A surface that mixes exposed aromatic rings with charged and polar groups asks two things of a binder: it must cover the greasy patches, and it must leave no charge buried without a partner. That was the problem posed by this site on a SnoaL-like polyketide cyclase from Bacteroidota, where Trp59, Phe63, Phe100, Phe134 and Tyr137 lay alongside Lys48, Lys65 and Arg131.

Target sequence: MSNKRELDNLSPVEKVLHFWNNVWSPPYNLDLIDELMVEDFIITNSGKDIIGRDNFKAWVAGFLKTVTDSKLENLEIFESKDGTRVVSRWKFTGYHNGMFGITPNGKPIELTGTAIWEIRDNKLAHNWVERSAFEVYKQLI

The starting design was a helical minibinder of 92 residues: QYDSREVELSIRRIEAVLEEAEAVLRDIARSGPSSDPKSRKKLKKARDALEQAIEELQRMLKDNKDDEDLQDLYGRVVDVYDLVLELYFSML

Predicted starting complex, target first:
């Protein structure tokens, strides 16, 4: 069986966990974005969209360089009855290596967030996220 | 192989936009949030400039998907933009 068919058999919750555990944590496999997400994927952060799977992948690539030894831990995750939505509360940890353009200093960071995921065509289609970015920013300046 | 000088000049402009937006963020973060119209206007100006920078960076990345320096700049601009946007709406 191919990896594509194995990923298609994952539940909505399992798809989100697979993304979190392999892209935002070791091994940081960015190619999973191409496999798990629709081409017109959207991330909405604080009410503003980044449209397109390739634009999202580029942002993730850049962000991951700004935090060393990073990992994402899900605190709570569940799916809607019809499987079209997944809710995730998470904690992202690591060490400051250039976040927000601030000079790296290795300070431990903890970024928390809540996300709603849309499932469409058996793939991740939309992520609405709210995260503690400004609180982390204030700790780093 | 088209003119890389134009790409370099665009990067310099975007870096200047980013530095100005970062300065606005620092000033507001140190002063504390307020509904002050001057601070909100500075954030709106920074928001608009960063949004244009994001669109330009996305176009450059289409032709240079593996350019690590370009990816780094794009990530910084997006992350600063998200902070500016959050503050802008919090000061309504």

All structures and binding outcomes here were computed, and none was tested by experiment. Each mutant carried one replacement and was compared with the incumbent, the best design up to that point.

The K41R mutant, altered in the binder's second helix, looked like a wash for predicted binding. Neither lysine nor arginine kept steady contact with the target, and the charge was unchanged, so the starting design stayed.

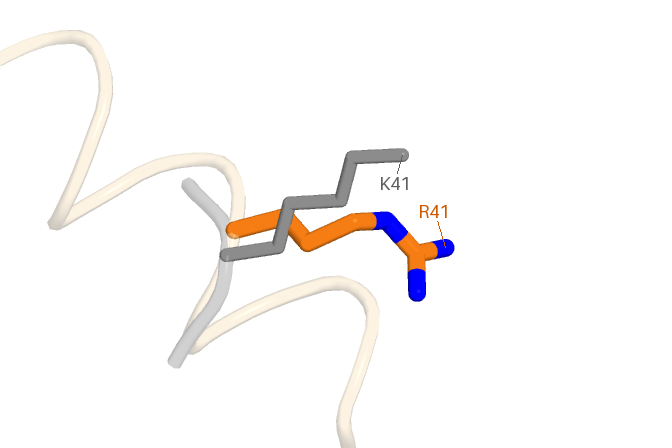
K41R, with no target residue near enough to draw; close-ups show the old side chain in gray, the new in orange and target residues in blue. The close-ups each come from a single predicted structure, whose polar contacts are dashed; the text goes by what most predictions agree on, which may be fewer bonds.

With Y74N in the third helix, the modelled grip on the target was far looser. Tyr74 had rested against the target's Ala58 and Trp59, whereas the mutant could not be placed with confidence. A small, polar amide probably could not substitute for a broad ring on this hydrophobic patch.

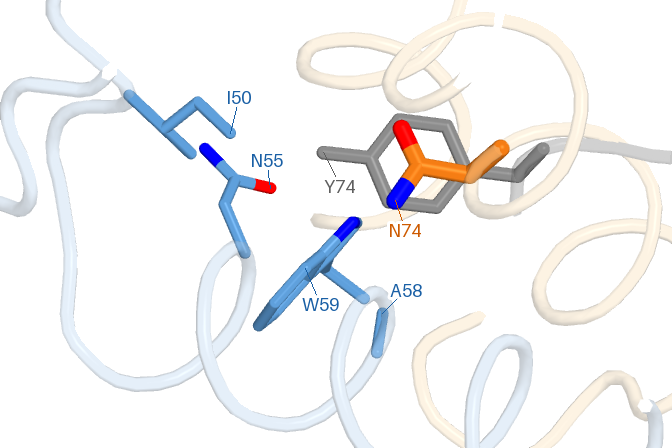
Y74N beside the target's Ile50, Asn55, Ala58 and Trp59.

L25R, in the first helix, appeared severely detrimental to predicted binding. Leu25 had leaned on the target's Tyr137, and with arginine no reliable binding arrangement emerged. A long, charged side chain presumably fitted badly where a compact, greasy one had sat.

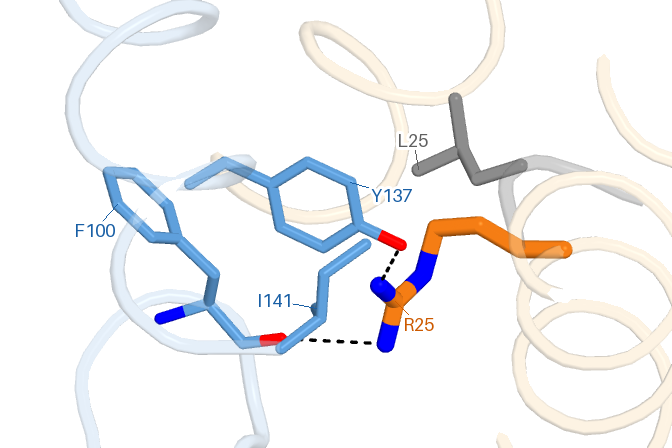
L25R with target residues Phe100, Tyr137 and Ile141.

For L87F, in the third helix, computed binding worsened. Leu87 had touched the target's Phe134, and phenylalanine reached Tyr137 as well, but the binder's Leu83 lost its own contact with Phe134. The larger ring may have gained ground at its neighbor's expense.

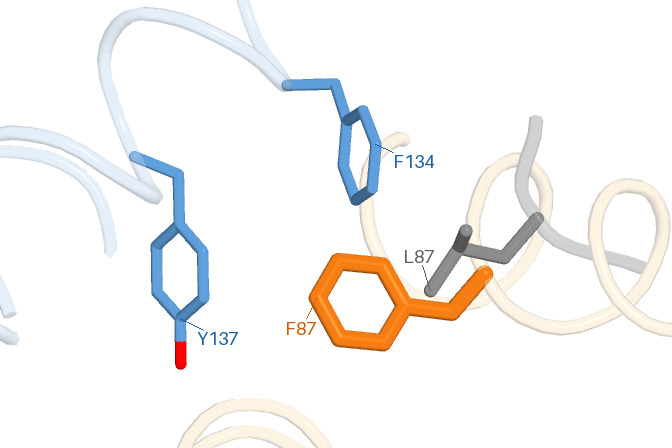
L87F next to the target's Phe134 and Tyr137.

Swapped into the second helix, Q58D greatly impaired predicted binding. Gln58 had lain against the target's Asn55, which the shorter aspartate only grazed. Lost reach and an added charge were both plausible causes, and new contacts from the binder's Ala29 to the target's Phe134 and Tyr137 did not compensate.

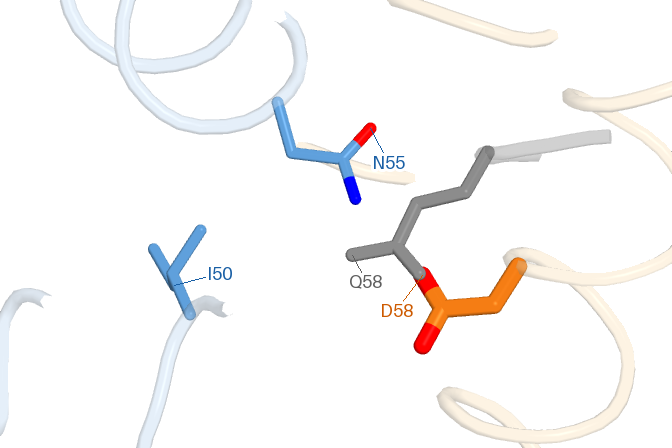
Q58D with Ile50 and Asn55 of the target.

The D79M mutant, changed midway along the third helix, looked like a step backward in the model. Asp79 had hydrogen-bonded to the target's Trp59 and formed a salt bridge with Arg131, while touching Phe63 and Phe100. Methionine kept both phenylalanine contacts and added Thr66 and Met99, but gave up the two polar links. These were apparently worth more than extra hydrophobic surface.

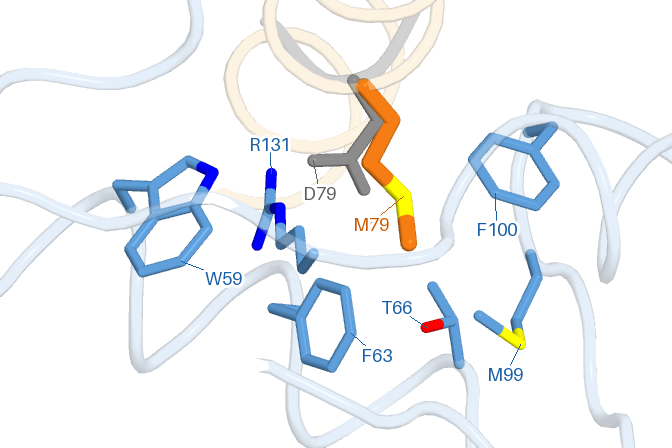
D79M among target residues Trp59, Phe63, Thr66, Met99, Phe100 and Arg131.

The A29W variant, altered in the first helix, had a looser predicted grip. Ala29 had only brushed the target's Phe134, Tyr137 and Ile141, while tryptophan pressed against Phe134, Lys138 and Ile141. Contacts also appeared elsewhere, so the contacts alone did not explain the decline.

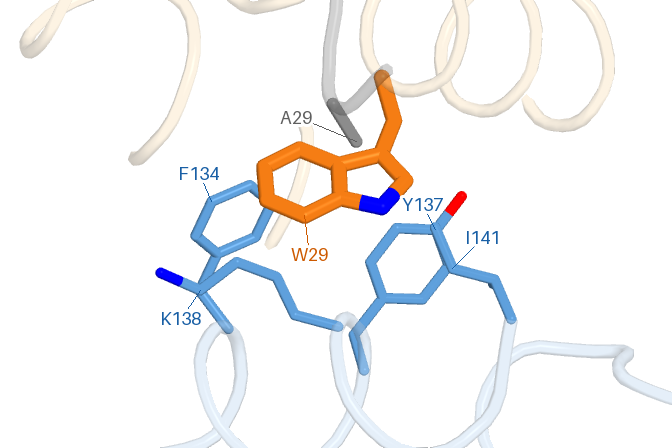
A29W near the target's Phe134, Tyr137, Lys138 and Ile141.

D82E, in the third helix, appeared beneficial to computed binding. Glutamate preserved the aspartate's hydrogen bond to the target's Asn45 and its salt bridge with Arg131, and now also nestled against both residues. The extra methylene seemed to improve the fit without sacrificing the polar chemistry. This mutant became the incumbent.

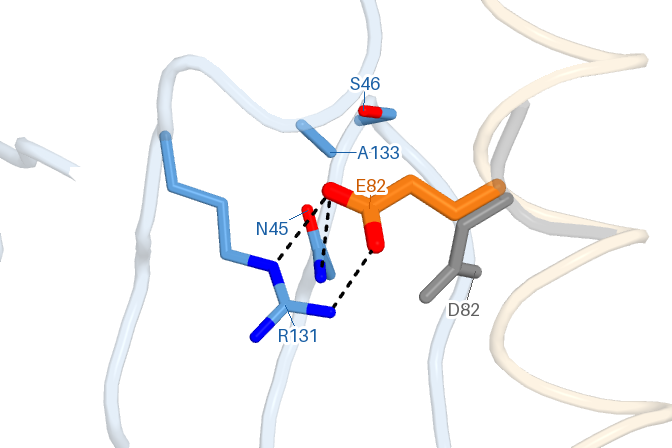
D82E with target residues Asn45, Ser46, Arg131 and Ala133.

For E51K, in the second helix, predicted binding worsened sharply. Glu51 had formed a salt bridge with the target's Lys48. The new lysine found no lasting partner, and the binder's Val78 lost contact with the target's Ile50. Repulsion between the two lysines was a likely cause.

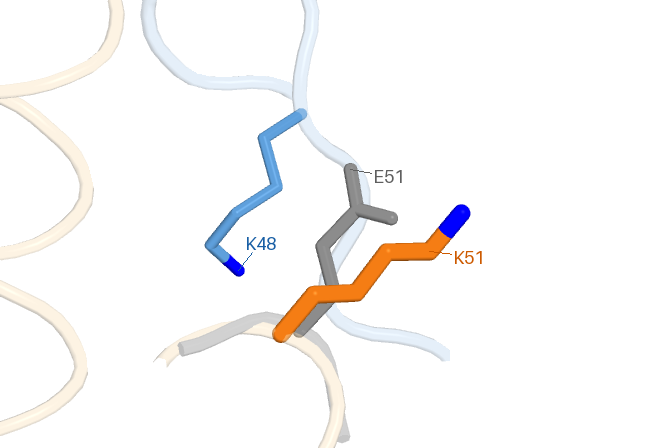
E51K and the target's Lys48.

Introduced into the incumbent's third helix, G75A strongly boosted modelled binding. Gly75 had scarcely met the target's Trp59, whereas alanine's methyl group settled against the target's Gly62. A glycine on a helix leaves an exposed stretch of backbone that a small side chain can approach closely. Alanine also favors helix formation more than glycine does, so both filling and stiffening may have helped. The new incumbent carried D82E and G75A.

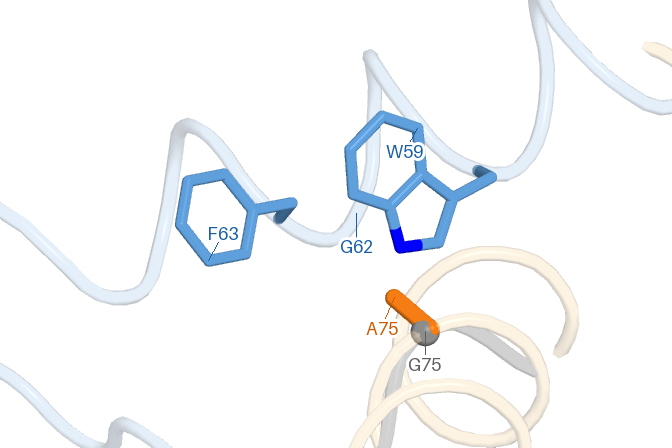
G75A beside Trp59, Gly62 and Phe63 of the target.

The Y81R mutant, also in the third helix, looked about even with the incumbent in predicted binding and was not kept. Arginine lay against the target's Lys48 as tyrosine had, perhaps using its aliphatic stem. Meanwhile the binder's Glu86 traded a hydrogen bond with the target's Ser46 for one with the backbone of Phe134.

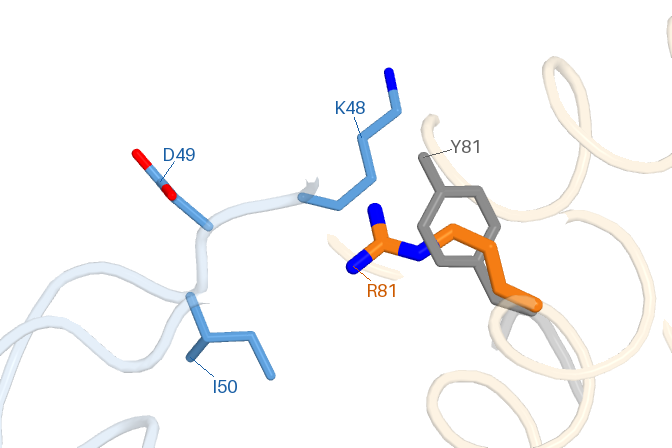
Y81R with the target's Lys48, Asp49 and Ile50.

With R26F in the first helix, the computed grip was no tighter or looser. Both residues hydrogen-bonded through their backbone to the target's Tyr137, a link that needs no particular side chain. Phenylalanine added contact with the target's Ile141, and the binder's Ala29 met Tyr137, to no evident benefit. Arg26 stayed.

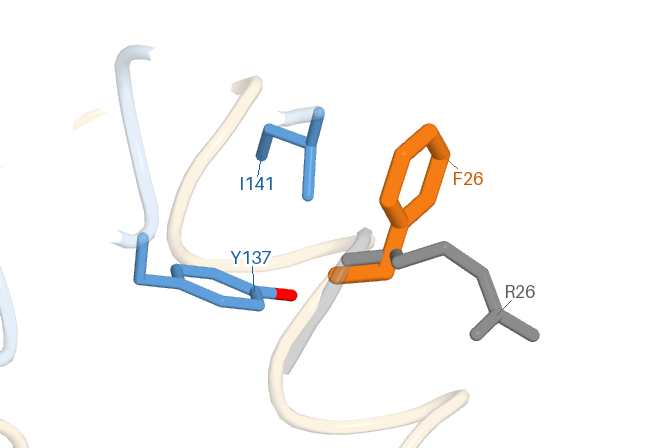
R26F near target residues Tyr137 and Ile141.

E51S appeared inconsequential for predicted binding and was not adopted. In this incumbent, Glu51 only skimmed the target's Lys48, and serine formed a hydrogen bond with it. Elsewhere the binder's Tyr74 gained a hydrogen bond to the target's Asn55 backbone, while its Gln71 lost contact with Ala61. This suggested that E51K had suffered more from introducing a positive charge than from removing a negative one.

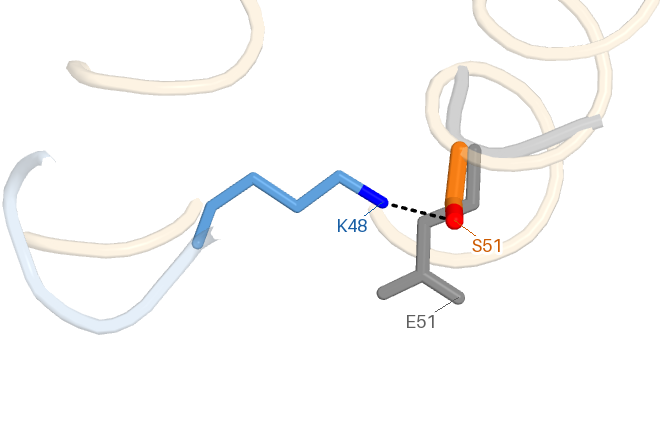
E51S and Lys48 of the target.

For E22K, in the first helix, modelled binding held, and the incumbent stood. Glu22 had hovered at the edge of the target's Phe100, Gly101 and Tyr137. Lysine reached Gly101 and hydrogen-bonded to its backbone, but the binder's Leu87 slipped off the target's Phe134. The gain and the loss may have cancelled.

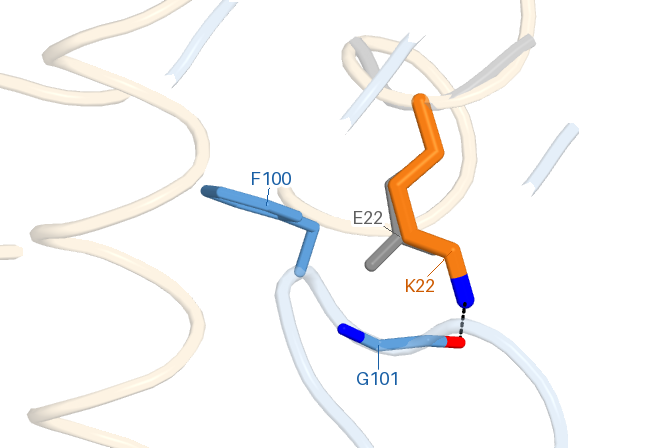
E22K beside the target's Phe100 and Gly101.

Placed in the third helix, L83V left predicted binding essentially unaltered. Valine touched the same target residues as leucine, namely Phe100, Ala133, Phe134 and Tyr137, and the binder's Glu86 gained packing and a hydrogen bond to the Phe134 backbone. This aromatic cluster seemed to accept either branched side chain, and Leu83 was retained.

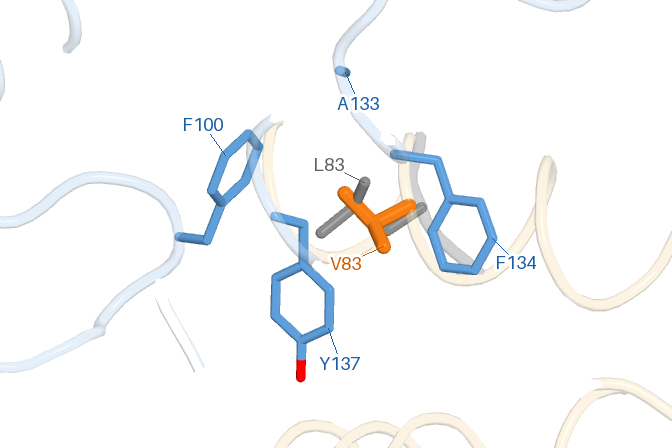
L83V among target residues Phe100, Ala133, Phe134 and Tyr137.

The V78I mutant, in the same helix, looked like a wash in the model and was set aside. Isoleucine covered the target's Ile50 and Trp59 just as valine had, while the salt bridge between the binder's Glu68 and the target's Lys65 disappeared. One more carbon brought no apparent advantage.

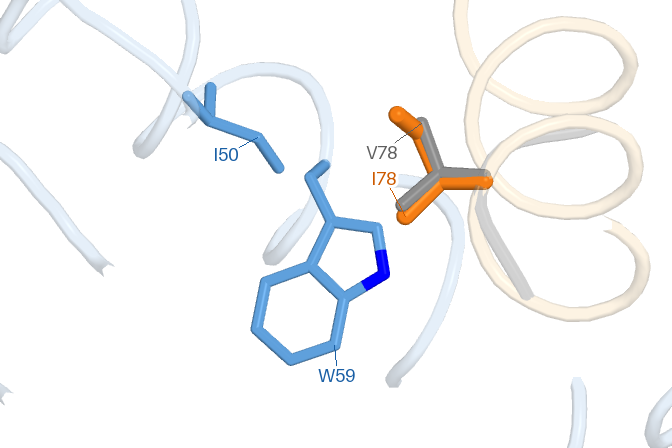
V78I against the target's Ile50 and Trp59.

The best design overall combined G75A and D82E. It was predicted to bind far better than the start, with a confidently modelled interface.

Final sequence: QYDSREVELSIRRIEAVLEEAEAVLRDIARSGPSSDPKSRKKLKKARDALEQAIEELQRMLKDNKDDEDLQDLYARVVDVYELVLELYFSML

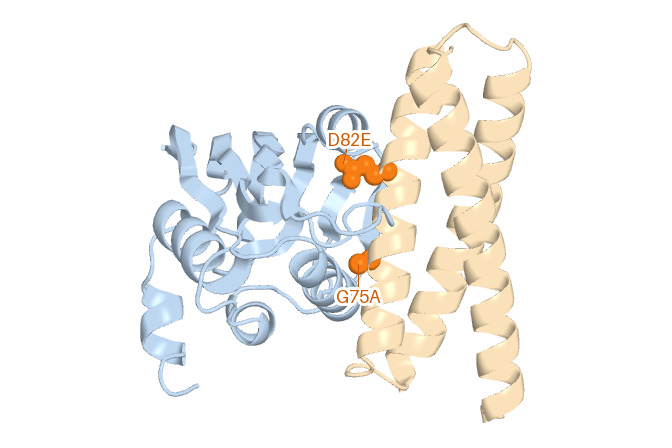
The final complex, with the target in pale blue, the binder in pale orange and the side chains that differ from the start as orange spheres.

The predictions favored a binder whose third helix carried most of the interface. Its hydrophobic face called for a ring at position 74 against the target's Ala58 and Trp59, a small alanine at 75 opposite Gly62, and branched aliphatic residues at 78, 83 and 87 over Ile50, Trp59, Phe100 and Phe134. Acidic side chains were preferred toward the target's Arg131, with the binder's Asp79 also bonding to Trp59 and its longer Glu82 to Asn45. From the other helices, Leu25 and Gln58 were worth keeping, while binder positions 22, 26, 41 and 81 tolerated the replacements tried.

The models argued against positive charge at binder positions 25 and 51, short polar side chains at 58 and 74, bulky aromatics at 29 and 87, and exchanging the partnered charge at 79 for a hydrophobe. Here, predicted binding rose with single-carbon additions that tightened the fit at 75 and 82 while leaving the polar pairings intact.